# Refining a minibinder against a bdelloid metalloendopeptidase

The target is a metalloendopeptidase from bdelloid rotifers, and the sequence used may be just one of its domains. The binding site combines strands rich in hydrophobic residues, their flanking loops and a more polar, partly helical patch.

Target sequence: MHSYIIFFLACYSAVYGGPVNLFMNVTINDRPDLVIVEGDIAFDAGSTAPQLIPLKNAYIVSSKWTGGVLPYLIEQSQFTAAQITTITNAMRKIEQQTNNCIRFVGRTTQPTWVRIYAGTGCWSYMGRTKTSGAQDLSLQKSGCVTQNIVIHELLHAVGFAHEQTRPDRDQHVTVNYNNIEAGKESNFQRYLTSEVNTFSKAYDIASIMHYKWNAFSKNGLATITPKGNVSQSVMGSSVQMTNLDIEKVKAYYGCT

The starting binder, with 64 residues and two helices: QSYLKSEFFQKLAAAINYRFKQRLKQIKKDNKGSSKEVLEKKMKKLAKEYEKVYKNVVKRFEQL

Backbone model:
């Protein structure tokens, strides 16, 4: 019972109380087709190309970076020297923790790469999304250039979604929907077991990919509370990958 | 049709609608002193843009 086309059009009509002229000419800024899900995962809504989009049967985007190598380009003029060091140190930390299962190399001639720039907000595409050209990773100068956030966004680019969208999430945390900002509830929707690969690894409430306890809170109250004897402050507190994060990366890329 | 069962497609549809509503709110805020006619034109223009965005997402998922 869920025609999203019909719902979208009906929602517009209800707001404005009548038939809509569907074909008015509109000028959009350079990001009008960028859609953000789950707060920081980008999707190009204006592209009709069929390849390199998330498959419905994969929790982790099926398009991997060849050999675990992510070519990158940092827009250096948009960041301070200290911020560039933070970004590159985050890359070195991922390399070290994964025993070079994942490697970041400065782009030279590679046909596709991650372009790191000082945009609005912290966000990344999930996995390798193109066969040619740059895919953007945004690190807003104010607020996004810290080790934990940079590692988190880079792991989206590696191909990892958020931990709290796992099908088994409700065994480990409670989502308090009454505290979630209106229109953001779908960010907490679990994937189906047929849609994800957890690599048979345990739920990791301390994952660097886990939301904070107050993510999308409209009233300052917890939107996620842990079950059992675990402090809610553990969620979103990691400054590096956990052992389980490392194991999942190695399993996805086929590393020892 | 099969794309309607995808949880990822559902998240995208919800995000598109939320972004559209936020962009409408910003247009109203930015145009408080504008005539009703100017405001309505800008809102209709935005609605056509987001309908195109939604149709493109549907096309991508139909190609799976």
């Amino acid at each position: 019972m869920h025609s999203y086309i019909i719902f979208f059009l009906a929602c517009y009509s209800a707001v404005y109380g009548g038939p809509v002229n569907l074909f008015m000419n509109v000028t959009i800024n350079d990001r009008p087709d960028l859609v953000i899900v789950e707060g920081d995962i980008a999707f190009d809504a204006g592209s009709t190309a069929p390849q390199l989009i998330p498959l419905k049967n994969a929790y982790i985007v099926s398009s991997k970076w060849t050999g675990g190598v992510l070519p990158y380009l940092i827009e250096q003029s948009q960041f301070t020297a200290a911020q560039i060091t933070t970004i590159t140190n985050a890359m070195r930390k991922i390399e070290q923790q994964t025993n070079n299962c994942i490697r970041f190399v400065g782009r030279t001639t590679q046909p596709t790469w991650v372009r790191i720039y000082a945009g609005t907000g912290c966000w990344s595409y999930m996995g390798r999304t193109k066969t040619s050209g740059a895919q953007d990773l945004s690190l807003q100068k104010s607020g996004c250039v810290t080790q934990n956030i940079v590692i988190h966004e880079l792991l989206h680019a590696v191909g990892f979604a958020h931990e709290q969208t796992r099908p088994d999430r409700d065994q480990h945390v409670t989502v308090n929907y009454n505290n979630i900002e209106a229109g953001k509830e779908s960010n907490f929707q679990r994937y189906l077991t047929s849609e994800v690969n957890t690599f048979s690894k345990a739920y990791d409430i301390a994952s660097i990919m886990h939301y904070k306890w107050n993510a999308f809170s409209k009233n300052g109250l917890a939107t996620i509370t842990p079950k059992g004897n675990v402090s809610q402050s553990v969620m979103g507190s990691s400054v590096q990958m956990t052992n389980l994060d490392i194991e999942k990366v190695k399993a996805y890329y086929g590393c020892t | 049709q099969s794309y309607l069962k995808s949880e990822f497609f559902q998240k995208l549809a919800a995000a598109i609608n939320y972004r559209f509503k936020q962009r409408l709110k910003q247009i109203k805020k930015d145009n408080k002193g504008s005539s009703k006619e100017v405001l309505e034109k800008k809102m209709k223009k935005l609605a056509k843009e987001y309908e195109k965005v939604y149709k493109n997402v549907v096309k991508r998922f139909e190609q799976l």

All structures and outcomes here are predicted, and none rests on measured binding.

## Helix 1 and the polar patch

The first variant changes the binder from E to I at position 7, and the calculation strongly favors it. The glutamate lies against target Q189, Y191 and E195 and hydrogen-bonds to Q189. Isoleucine gives up that bond but keeps these neighbors and a backbone hydrogen bond to target E195, and it also reaches target L192 as the binder shifts. The gain may come from better nonpolar contact and the removal of a negative charge beside E195. Binder I7 is carried forward.

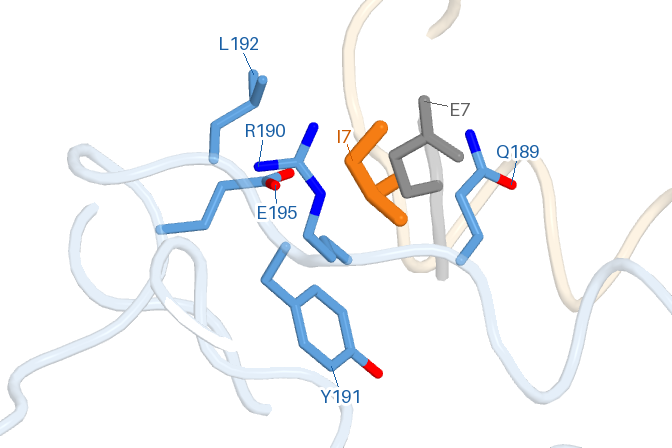
E to I at position 7, with the old side chain gray, the new one orange and target Q189, Y191, L192 and E195 blue. Dashes in these pictures mark polar contacts in a single prediction; a bond that most other predictions lack is treated as absent in the text.

Combining S to R at position 6 with I to W at position 16 is predicted to be very damaging. Binder S6 only grazes target E195, while I16 rests on target V35. The variant cannot be placed reliably on the target. Tryptophan may be too bulky for this spot, but its effect cannot be separated from the arginine's.

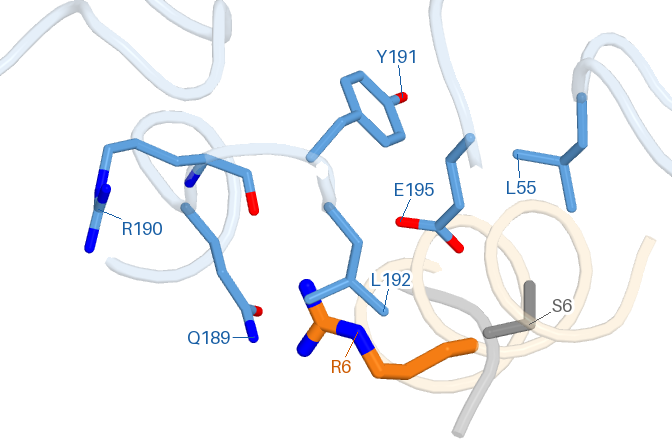
S to R at position 6, overlaid on the earlier pose near target L55, Y191 and E195.

R to Y at position 19, together with N to D at position 56, is expected to reduce affinity sharply. Binder R19 hydrogen-bonds to the target backbone at I28, P32 and L34, whereas N56 merely brushes target A45 and G46. No dependable binding arrangement emerges afterward, perhaps because a rigid tyrosine cannot reproduce the arginine's bonds.

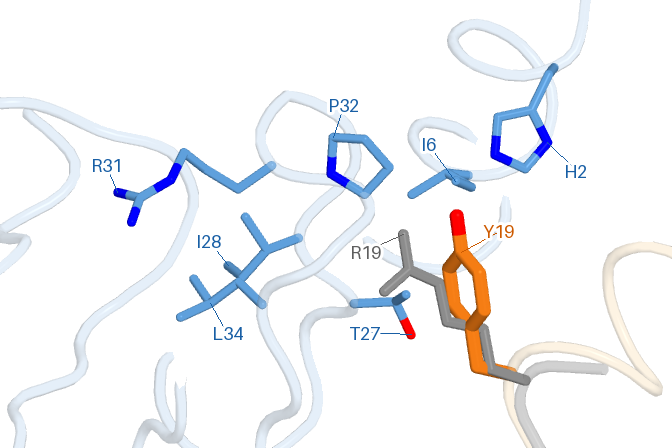
R to Y at position 19, overlaid on the earlier pose near target I28, P32 and L34.

## Helix 2 and the binder's tail

With L to M at position 64, the change is predicted to be tolerated, with no clear gain. Either hydrophobic side chain sits against target I53, although the binder shifts. The leucine stays.

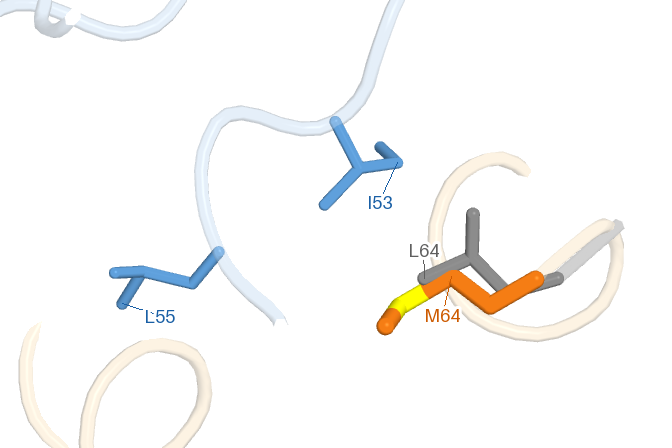
L to M at position 64, beside target I53 and L55.

The calculation disfavors R to L at position 60. Arginine contacts target F43 and Q51 and hydrogen-bonds to the target backbone at D44 and A49. Leucine, whose side chain cannot form such bonds, meets target I53 instead. The binder moves, gaining some helix 1 contacts and losing others, and this exchange apparently fails to repay the lost bonds.

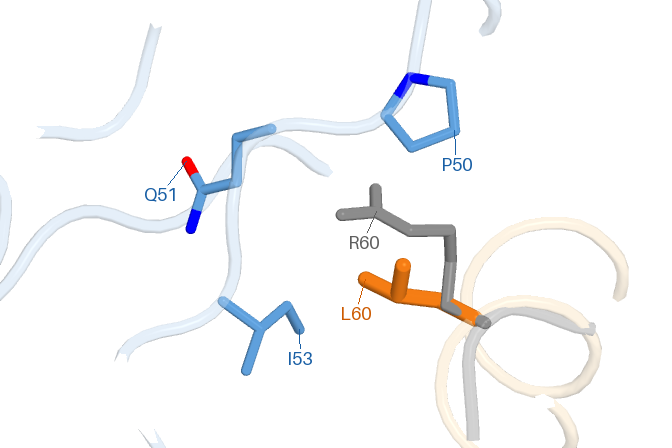
R to L at position 60, near target P50, Q51 and I53.

## The target's strands and flanking loops

Pairing S to N at position 6 with R to Q at position 19 is expected to enhance affinity. In a shifted pose, binder N6 hydrogen-bonds to the backbone of target L55, replacing serine's faint contact with target E195. Binder Q19 keeps the bond to the target backbone at L34, exchanges those at I28 and P32 for bonding at I36, and touches target T27. Either substitution could supply the benefit, and both join the best design so far.

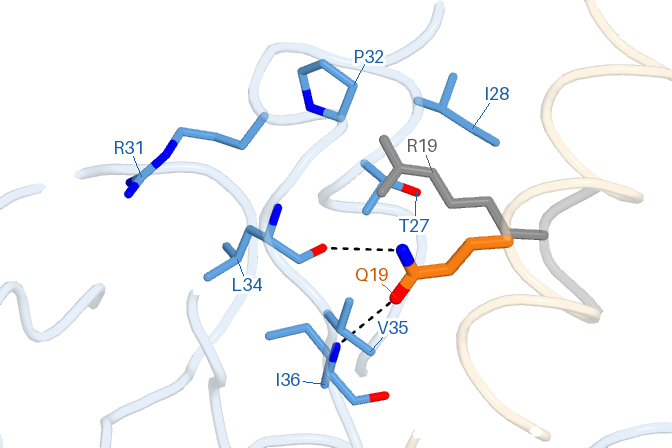
R to Q at position 19, among target T27, P32, L34 and I36.

N to L at position 56 leaves predicted affinity about the same. Asparagine bonds to the backbone of target A45 and touches target T48, while leucine leans on target G46. Binder Q19 and V57 also lose contacts, so the contacts alone do not explain the neutral result. Binder N56 is retained.

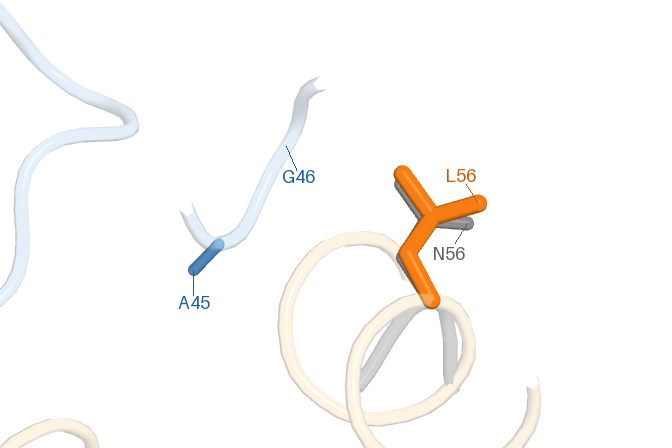
N to L at position 56, beside target A45 and G46.

A variant with F to V at position 8 and Q to I at position 22 is predicted to be damaging. Binder F8 nestles among target V37, I41, F43, P54, L55 and Y191, of which valine reaches only F43. Position 22 loses its marginal contact with target N25 and I28, and binder I7 and Q19 lose contacts too. An underfilled hydrophobic patch is the likeliest cause, though neither substitution is tested alone.

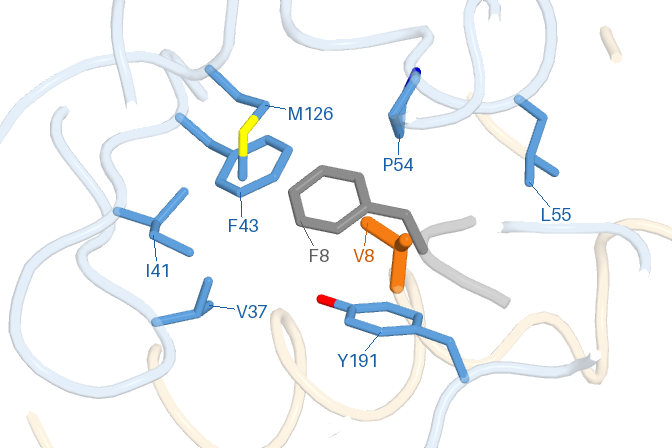
F to V at position 8, among target V37, I41, F43, P54, L55 and Y191.

Q to L at position 19 plus Q to N at position 22 is heavily disfavored by the calculation. Leucine removes the amide that bonds to the target backbone at L34 and I36, while binder Q22 has little contact to lose. The resulting complex is too uncertain to read, but the old contacts point toward position 19.

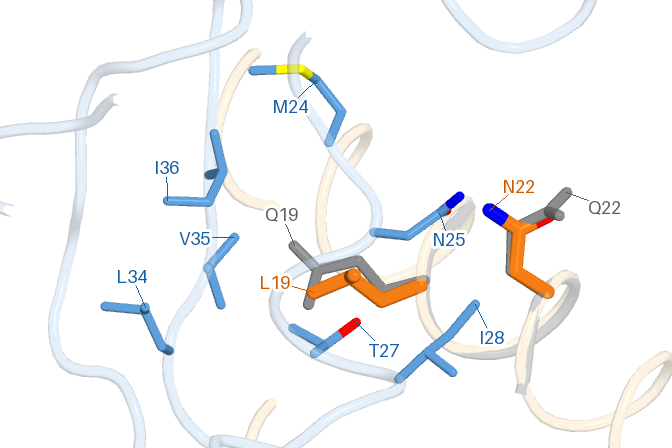
Q to L at position 19 and Q to N at position 22, overlaid on the earlier pose near target N25, T27, L34 and I36.

Changing A to Y at position 15 and Q to S at position 63 is expected to reduce affinity greatly. Binder A15 just reaches target V35, I36 and V37, and Q63 skims target T48. The variant has no trustworthy placement. A lightly contacting alanine may still occupy a tight space, with no room for an aromatic ring.

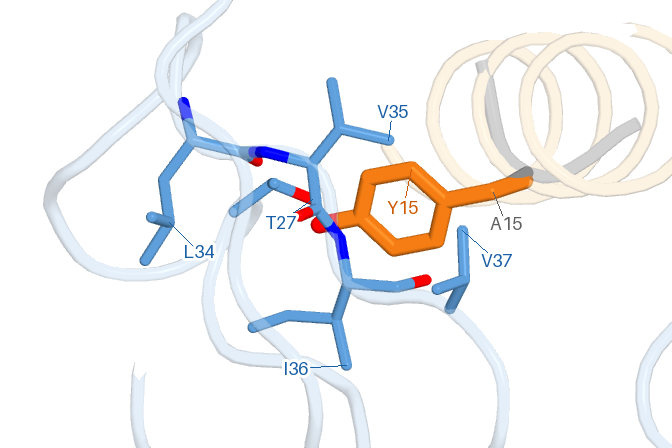
A to Y at position 15, overlaid on the earlier pose beside target V35, I36 and V37.

## Polar contacts along both helices

On its own, K to W at position 11 is predicted to be severely damaging. Lysine runs alongside target V37 and Y191, forms a salt bridge with target E38 and hydrogen-bonds to the target backbone at S186 and Q189. With tryptophan, no convincing complex is found, suggesting that this site suits a slender chain with a positive tip.

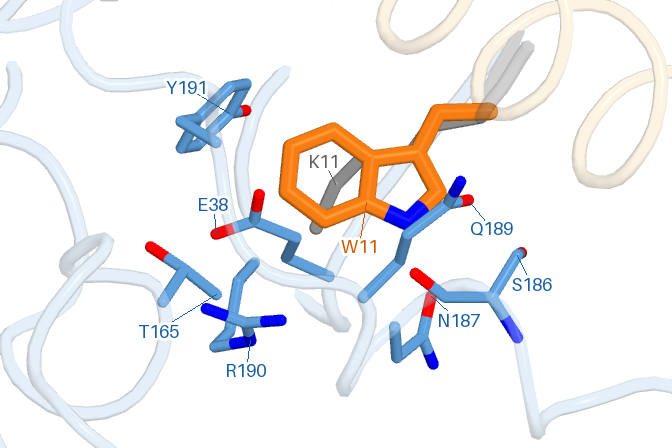
K to W at position 11, overlaid on the earlier pose among target E38, S186, Q189 and Y191.

R to E at position 60, made along with F to D at position 61, is disfavored by the calculation. Binder R60 bonds to the target backbone at D44 and S47, and F61 covers target F43 and L55. The binder shifts, leaving its E60 scarcely reaching target I53 and its D61 without a consistent partner. Carboxylates are probably a poor match for backbone carbonyls and hydrophobic surfaces.

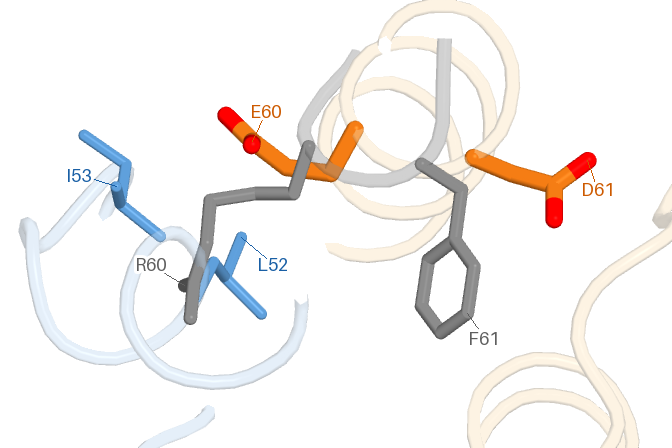
R to E at position 60 and F to D at position 61, near target L52 and I53.

Tried alone, Q to L at position 19 is expected to reduce affinity steeply. The side chain can no longer bond to the target backbone at L34 and I36, and the binder's placement becomes uncertain. This substitution is therefore enough to account for the earlier result, when position 22 changed with it.

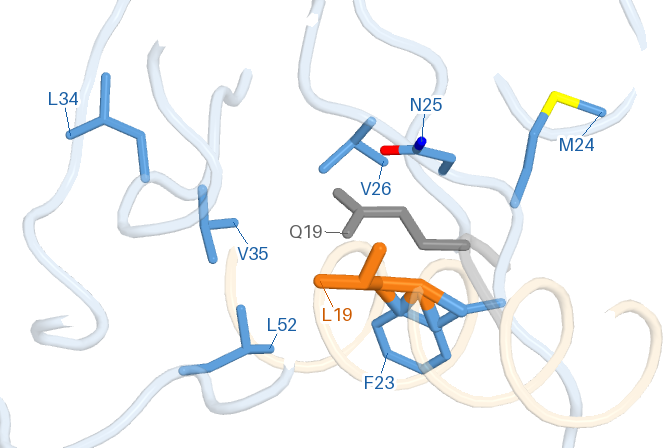
Q to L at position 19, near target N25, V26, L34 and V35.

The combination of E to I at position 49 and R to Q at position 60 is predicted to be advantageous. Position 49 touches target P32 before and after, and isoleucine may suit that nonpolar ring better. Binder Q60 preserves the bonds to the target backbone at D44 and S47, hydrogen-bonds to target Q51 and reaches target A49 and P50. Binder R23 also gains contacts with target N29 and P32. The credit cannot be divided, and both substitutions enter the best design so far.

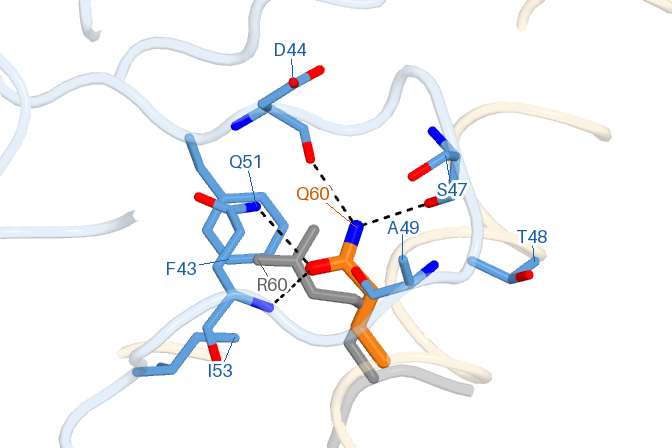
R to Q at position 60, among target F43, D44, S47, A49 and Q51.

The calculation disfavors Q to R at position 19 combined with I to V at position 49. Arginine keeps the bond to the backbone of target L34 and touches target V26 and P32, but lacks glutamine's bonds to target N29 and I36. Valine loses contact with target P32, and binder R23 loses contacts as the pose changes. Either substitution may contribute.

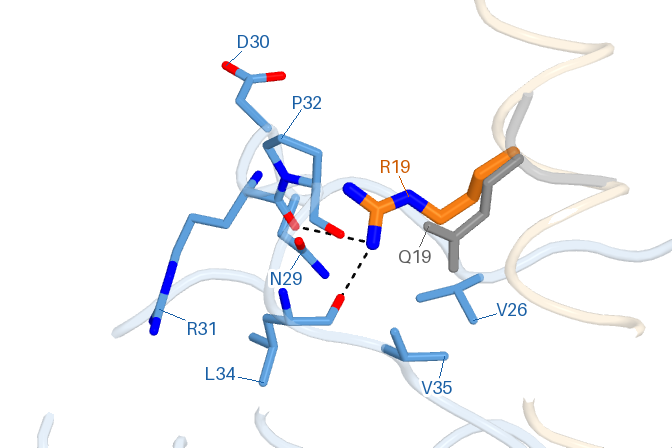
Q to R at position 19, near target V26, N29, P32 and L34.

## The whole interface

The best design overall carries N6, I7, Q19, I49 and Q60, and the calculation strongly favors it over the start.

Its sequence: QSYLKNIFFQKLAAAINYQFKQRLKQIKKDNKGSSKEVLEKKMKKLAKIYEKVYKNVVKQFEQL

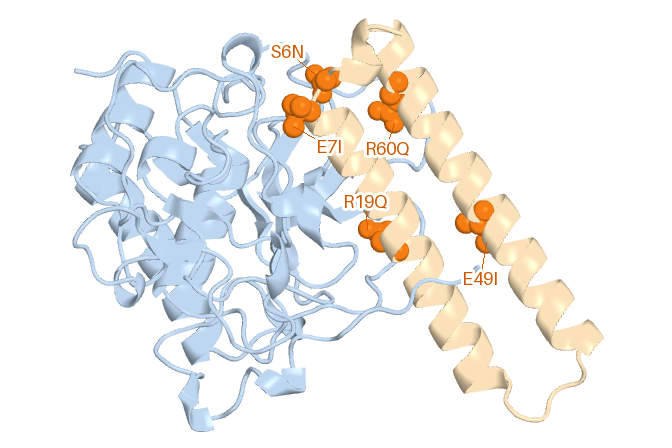
The final complex, with the target pale blue, the binder pale orange and the substituted side chains as orange spheres.

On the binder's first helix, the predictions favor a hydrophobic residue at position 7, a large aromatic at 8 and lysine at 11, facing target E38. Nonpolar residues at 12 and 16 cover target V35. Position 19 appears to need a flexible hydrogen-bond donor for the target backbone, with glutamine in the best combinations.

On the second helix, they favor designs with a donor such as glutamine at position 60, phenylalanine at 61 and, less certainly, isoleucine at 49. Positions 56 and 64 allow some variation.

The clearest things to avoid are leucine at 19 or 60 and tryptophan at 11. Paired substitutions also argue, more tentatively, against bulky rings at 15, 16 or 19, a small side chain at 8 and acidic residues at 60 and 61.